The surface this nanobody covers runs along exposed β-strands and across neighbouring helices and loops, mixing hydrophobic side chains with charged ones. It belongs to a ubiquitin Mut7-C domain-containing protein from a marine sediment metagenome. Every structure here is a prediction, and every effect on binding is judged by computation, not measured.

The target sequence is: MKIKVHLFGKLKELFQEEKSGDSYCIVINAKHQDTIQDVIKKIGISPKEISHAFLNHQYSSLDRKAKDKARLALFGRDMALIYGQYFPKIKD

The starting nanobody is: QVQLVETGGGLVQAGGSLRLSCAASGNIVIPLIMGWYRQAPGKQRELVAAIRINRRRTYADSVQGRFTISRDNAKNAVYLQMNSLTPEDTAVYFCNARDDDDDDPDGEYNYWGQGTQVTVSS

The predicted pose of the binder on its target:
């Protein structure tokens, strides 16, 4: 399955040399049973570097299953997401 | 289906430089790993350099410091800058693109180019 990954903050620097815009986007292959954490590890990010994840614009735990053709937004520890405490975190 | 097309091979004198290029087509998915392998006459194919989607690089000991791998994720391309070439670098160089994950069976999402000849004369 294919996942569109949007990378924010310092996470972008792992995948490009120059800063451009507010985010960076890549499309990758993932297995049907992959979680968000599995995807993060595949692209070379340690889960401990992730502050927040959104799957299809829903605030999500890293153990949530990825979905085919999904949008996955990943925010690094350098980004405080102050309003995240007001949204329920979706789990499997 | 992914197709890999290598360019930039050729004949060069010892001490010279070459730049290999490889572009993936037929799929907009960015491979987790791209790399270069080489095979000299009478030898097994060996890893030269690999680069992950997050630009983490790996080099064979024999080329460390002389070769530089890079990738352009927007163009789905990988490059090998080869400096200070010696006759021992003479080989067919193959581009490889794959998703190397312990959850995947061997050979799934594993694509090879046709190879490009690099010949270094003394």
């Amino acid at each position: 399955m294919k996942i569109k990954v949007h990378l924010f903050g310092k996470l972008k620097e792992l995948f490009q040399e120059e800063k451009s815009g507010d985010s960076y986007c890549i499309v990758i292959n993932a297995k049907h049973q992959d979680t968000i954490q599995d995807v993060i590890k595949k692209i070379g990010i340690s889960p401990k570097e992730i502050s927040h994840a959104f799957l299809n614009h829903q605030y999500s735990s890293l153990d949530r299953k990825a979905k085919d053709k999904a949008r996955l937004a990943l925010f690094g520890r350098d980004m405080a997401l102050i309003y995240g405490q007001y949204f329920p975190k979706i789990k499997d | 289906q992914v197709q890999l097309v290598e360019t930039g091979g050729g004949l060069v004198q010892a001490g010279g430089s070459l730049r290999l290029s490889c572009a993936a087509s037929g799929n907009i998915v960015i491979p987790l790993i791209m790399g270069w392998y080489r095979q000299a006459p009478g030898k097994q194919r060996e890893l030269v350099a690999a680069i992950r989607i997050n630009r983490r690089r790996t080099y064979a000991d024999s080329v460390q410091g002389r070769f530089t791998i890079s990738r352009d994720n927007a163009k789905n391309a990988v490059y090998l800058q080869m400096n200070s070439l010696t006759p021992e670098d003479t080989a067919v160089y193959f581009c490889n693109a794959r998703d190397d994950d312990d959850d995947d069976p061997d050979g799934e999402y594993n694509y090879w180019g046709q190879g490009t000849q690099v010949t270094v004369s003394s």

Numbering runs sequentially along each chain, with no antibody scheme. In CDR1 of the binder, V29 rests on target K2, V27, I28 and N29, I30 lies against target I26 and pairs its backbone with V27, and L32 leans on target K42. In CDR2, I53 sits on target F15, I26 and I43, while N54 touches F15 and hydrogen-bonds to the G44 backbone. Binder R55 bonds to the backbone of target E13, L14 and Q16 and forms a salt bridge with E17. From CDR3, D99 hydrogen-bonds to target N29 and D104 pairs with target K31.

All mutations are in the binder. Each mutant is built on and compared with the reference, the best design so far, which at first is the starting nanobody.

Does I53→L + D101→S + D104→E compromise recognition of the target? Yes, predicted recognition suffers. Leucine meets the same target F15, I26 and I43, glutamate keeps the salt bridge to K31, and position 101 has no steady contact either way. Leucine's different branching may fit less snugly, but the contacts do not explain the loss.

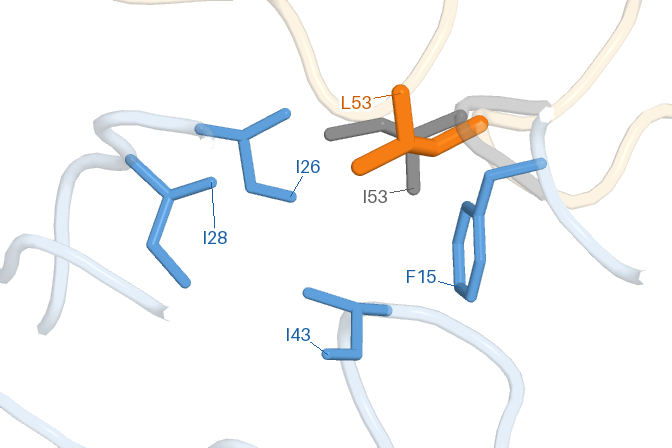
I53→L beside target F15, I26, I28 and I43, with the old side chain gray, the new one orange and the target's residues blue. Throughout, dashed lines are the polar contacts of just the one model drawn; the text counts only contacts that most of the models share.

Is binding impaired by V29→L + L32→Q + D101→N? Yes, severely, in the prediction, and no reliable binding arrangement emerges. V29 lies across the target's K2 and V27 to N29, where a longer leucine may not fit, and glutamine puts a polar group where L32 rests on K42. Either could be responsible.

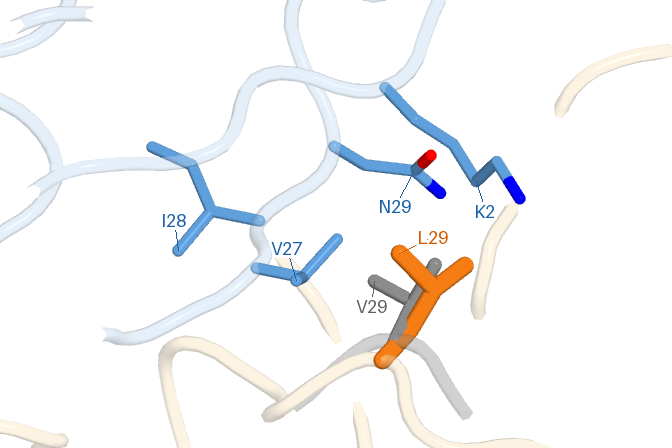
V29→L with target K2, V27, I28 and N29.

Does I53→N + D104→N weaken or strengthen the binder's grip? It greatly weakens the predicted grip, and the model cannot place the binder with confidence. Asparagine is a poor chemical partner for the hydrophobic patch of target F15, I26 and I43, and neutralising D104 removes the charge that pairs with K31. Both losses plausibly count.

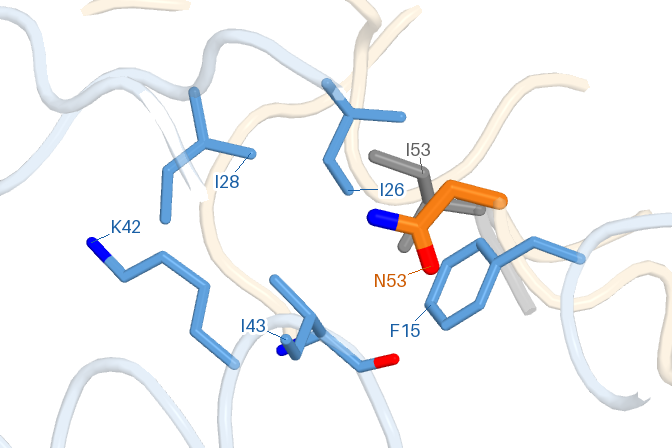
I53→N with target F15, I26, I28, K42 and I43.

Can you tell me if I30→F + L32→D + D104→T compromises binding? Yes, computed binding is compromised. F30 reaches target F15 as well as I26, and D32 forms a salt bridge with K42, but T104 loses K31. The binder also shifts: I53 and N54 both leave F15, and N54 gives up its bond to G44. The new contacts seem to come at the price of CDR2's seating.

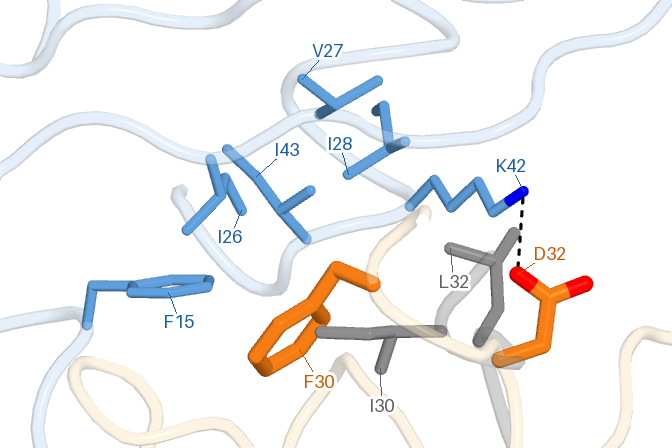
I30→F + L32→D with target F15, I26, V27 and K42.

Does I28→L + N54→D + D103→Q disrupt association with the target? Yes, the modelled association is weaker. Position 28 still only grazes target V27, and 103 remains out of steady contact. The visible change is at 54, where aspartate rests on target G44 but loses both the hydrogen bond and the contact with F15. Unlike asparagine, it has no side-chain NH to offer a backbone carbonyl.

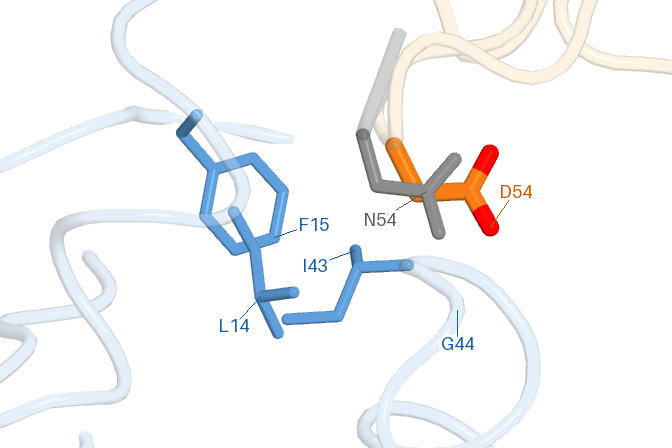
N54→D with target L14, F15, I43 and G44.

Does I30→V + R55→K + D103→N compromise recognition? No, predicted recognition is about the same, and the reference stays. V30 keeps target I26 and the backbone pairing with V27, although binder V29 slips off V27. K55 holds the salt bridge to target E17 but loses arginine's bonds to the E13, L14 and Q16 backbone. Those bonds appear dispensable in this combination, and 103 still contributes no steady contact.

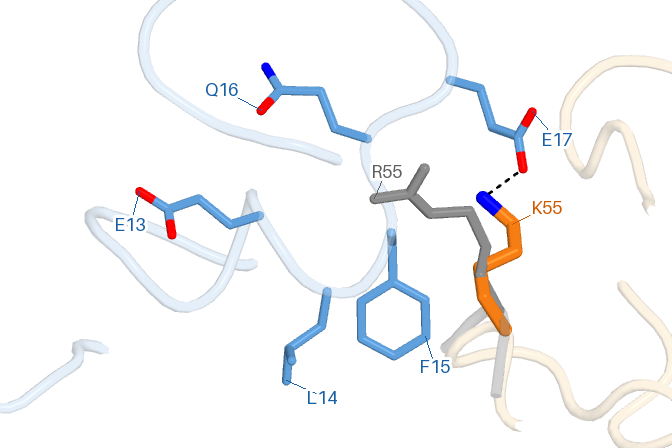
R55→K with target E13, L14, Q16 and E17.

Is binding impaired by I30→N + R55→G? No, it is predicted to be roughly preserved, so the reference is unchanged. Glycine surrenders all of arginine's polar contacts and merely brushes target Q16, while the binder shifts and N54 loses its bond to G44. N30, however, keeps the backbone pairing and adds a hydrogen bond to the backbone of target V27. A gain in one loop may be offsetting a loss in the other.

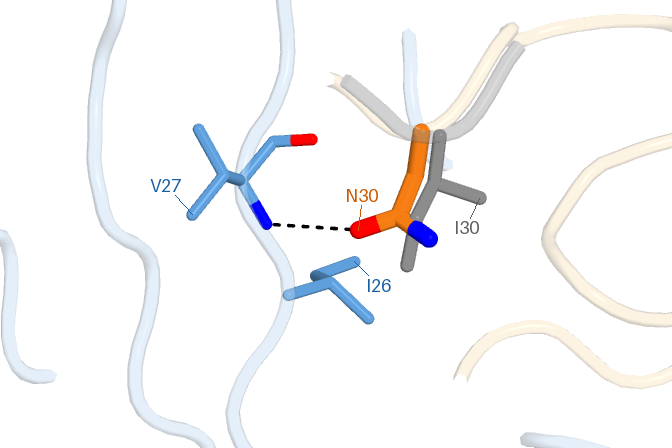
I30→N with target I26 and V27.

Does N54→S + D99→R loosen or tighten the grip? It loosens the computed grip drastically, leaving no trustworthy model of the complex. Serine may be too short to cover target F15 as N54 does. Arginine replaces the aspartate that bonds to target N29 with a long positive side chain, which nearby K31 could repel. We cannot separate the two effects.

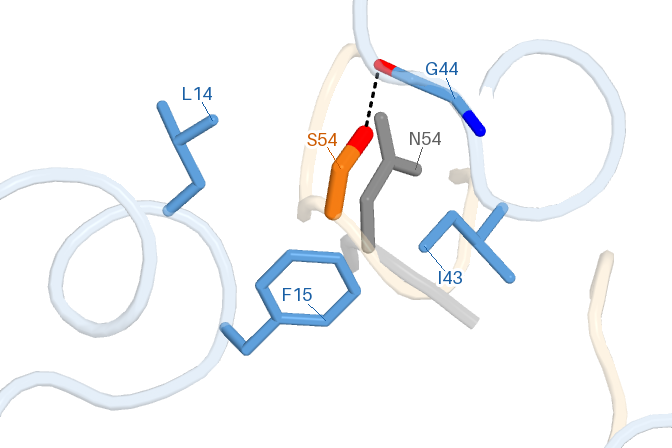
N54→S with target L14, F15, I43 and G44.

Would you say I30→N + R57→K compromises binding? It doesn't; predicted binding is far stronger, and this mutant becomes the reference. N30 still lies on target I26 and again adds a hydrogen bond to the V27 backbone, this time with R55 in place. An exposed strand edge has unpaired backbone groups that an amide can satisfy and isoleucine's side chain cannot. Position 57 has no steady contact before or after, so N30 is the likelier source, though it is not tested alone.

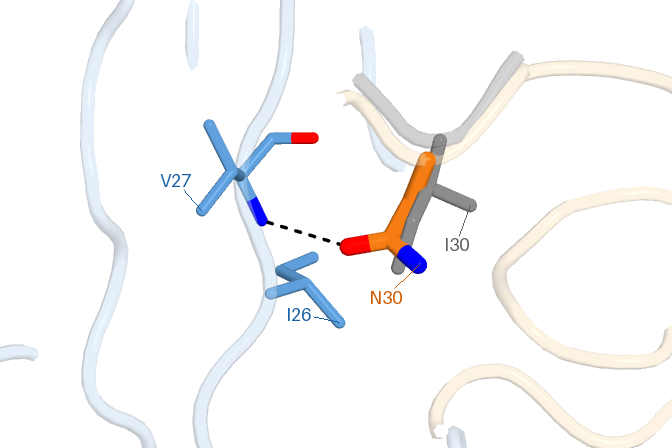
I30→N with target I26 and V27.

Does R56→K + P105→D disrupt association? No, the modelled association is essentially unaffected, and neither mutation is kept. Neither position holds a steady contact with the target in either form, which probably explains why even trading proline for a charged residue matters so little.

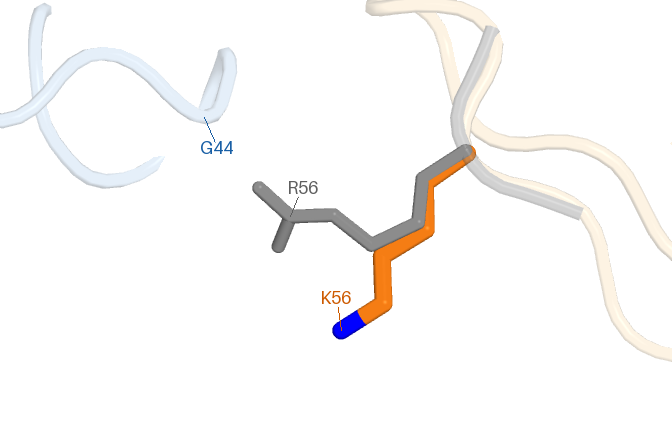
R56→K with target G44.

Does L32→I + I53→F compromise recognition? Yes, predicted recognition is badly compromised. I32 adds target I28 and I43 to its contact with K42, and binder D99 and Y109 settle against target N29. But F53 loses I43, and R55 loses its bond to the Q16 backbone. The ring may be too bulky for this patch, or the two new side chains may crowd each other. More contacts need not mean a better fit.

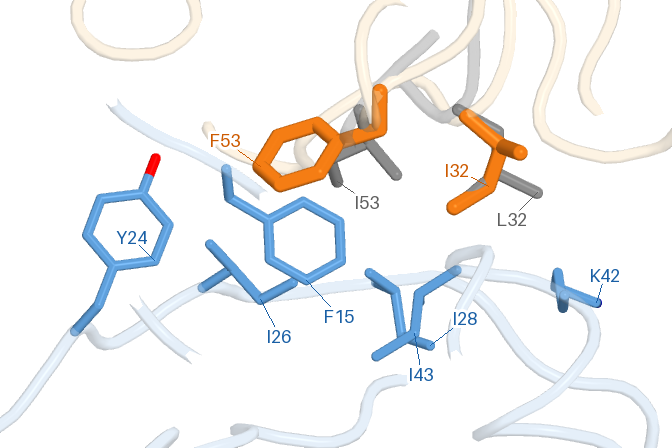
L32→I + I53→F with target F15, I26, I28, K42 and I43.

Is binding impaired by N30→Q + D101→N + G107→L? No, computed binding is about level, and the reference stands. Glutamine, another amide, reproduces N30's contacts with target I26 and V27. N101 now touches target K31 and hydrogen-bonds to K42, and L107 skims N29 to K31, while binder V29 loses its contact with target N29. These exchanges bring no clear net gain.

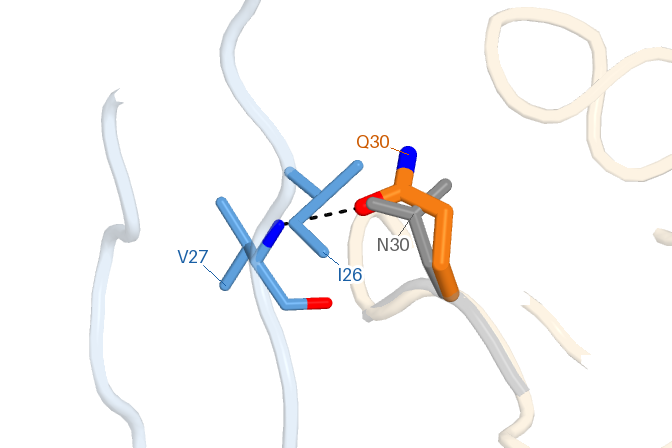
N30→Q with target I26 and V27.

Does I28→T + N54→E + P105→D weaken or strengthen the grip? It strengthens the predicted grip, and all three mutations enter the new reference. Where I28 only grazes target V27, threonine hydrogen-bonds to K2. E54 gives up the bond to target G44 but lies against both G44 and F15, a reach the shorter aspartate lacked. Elsewhere, binder R52 bonds to the backbone of target K42, and the backbone of framework A74 bonds to target Y24. D105 has no steady contact and was part of a neutral pair earlier, so 28 and 54 probably matter more.

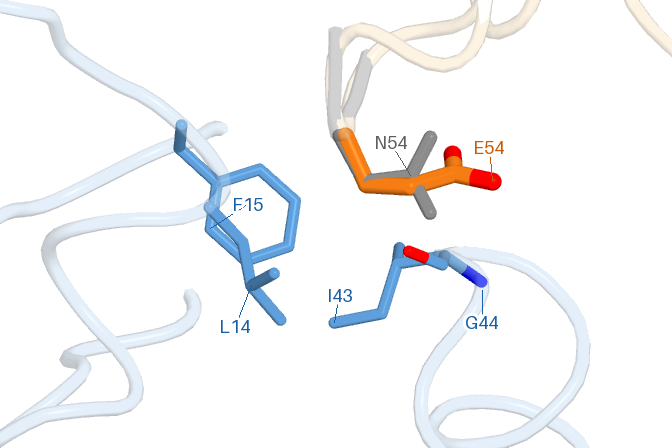
N54→E with target L14, F15, I43 and G44.

Can you tell me if N30→H + Y109→D compromises binding? Yes, predicted binding is weaker. Histidine retains all of asparagine's contacts with target I26 and V27, and the only loss is Y109's light touch on target N29. The contacts hardly account for the decline, though tyrosine might help support the CDR3 loop.

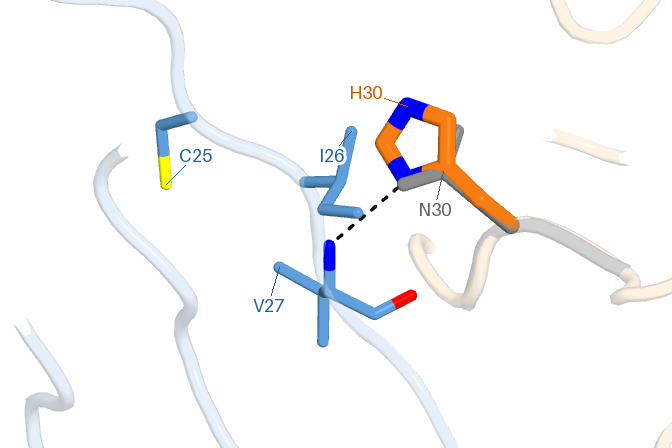
N30→H with target C25, I26 and V27.

Does V29→F + N30→W disrupt association? Yes, the modelled association is much weaker. F29 stays on target V27 to N29 but loses K2. W30 keeps the backbone pairing without the extra bond to V27, and binder A74 loses target Y24. Two large rings side by side probably hinder a close approach to the strand.

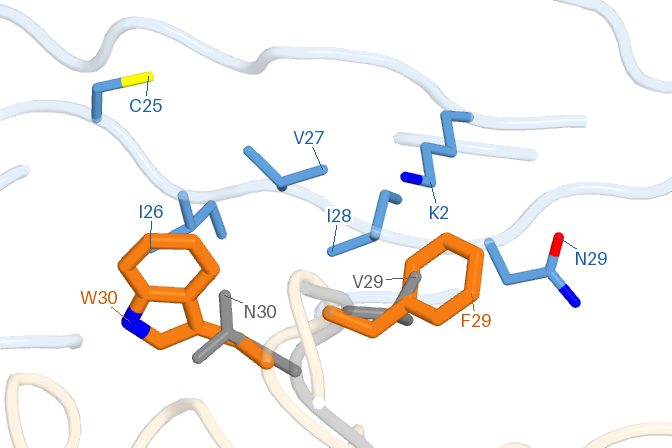
V29→F + N30→W with target K2, I26, V27, I28 and N29.

Does N30→K + R55→K + D99→Q compromise recognition? Yes, predicted recognition falls sharply, with no dependable placement of the binder. Side chains that bond to target V27, the E13 to Q16 backbone and N29 all change at once. K55 was tolerated in an earlier combination, so suspicion falls more on 30 and 99.

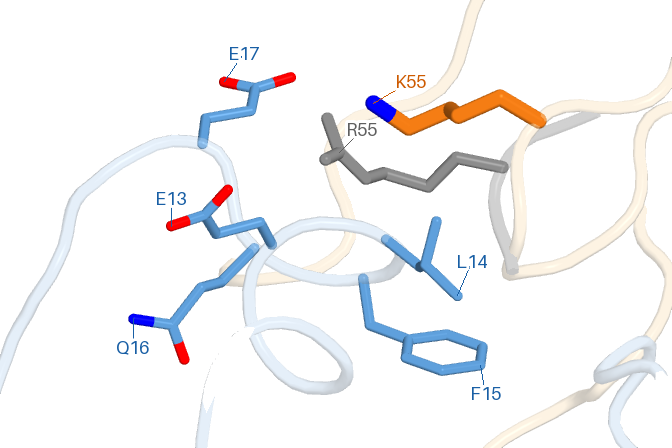
R55→K with target E13, L14, Q16 and E17.

Is binding impaired by N30→T + E54→N? Yes, it is impaired in the prediction. T30 keeps target I26 and the backbone pairing but lacks the extra bond to V27. N54 regains its bond to target G44 and D99 rests on target N29, yet binder R52 loses the K42 backbone. The restored bond apparently cannot make up for those losses.

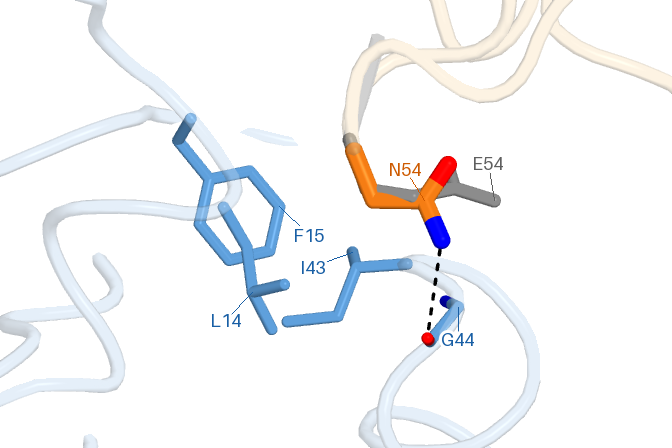
E54→N with target L14, F15, I43 and G44.

The best design overall carries I28→T + I30→N + N54→E + R57→K + P105→D. It is predicted to bind far better than the start, with a confidently modelled interface in which framework N73 also meets target F15 and Y24, and D102 now supplies the salt bridge to target K31.

Its sequence is: QVQLVETGGGLVQAGGSLRLSCAASGNTVNPLIMGWYRQAPGKQRELVAAIRIERRKTYADSVQGRFTISRDNAKNAVYLQMNSLTPEDTAVYFCNARDDDDDDDDGEYNYWGQGTQVTVSS

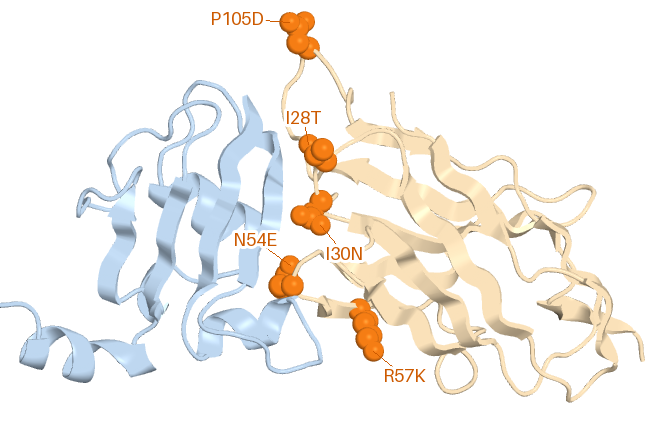
The whole final complex, with the target pale blue, the binder pale orange and the side chains that differ from the start as orange spheres.

So what does this target want? Along its strand, the predictions favor a compact CDR1: threonine at 28 to reach target K2, valine at 29, and an amide at 30 that reinforces the backbone pairing with target V27. Over target F15, I26 and I43 they favor isoleucine at 53, supported by leucine at 32 against target K42 and glutamate at 54 covering F15 and G44. Around the rim, the favored design keeps R52 on the target's K42 backbone, a positive residue at 55 facing E17, aspartate at 99 for N29 and an acidic CDR3 residue near K31.

Since mutations come in groups, the warnings are inferences. The predictions argue against bulky rings at 29, 30 and 53, a polar residue at 53, short replacements at 54, the loss of D99, and new contacts that pull CDR2 away from target F15.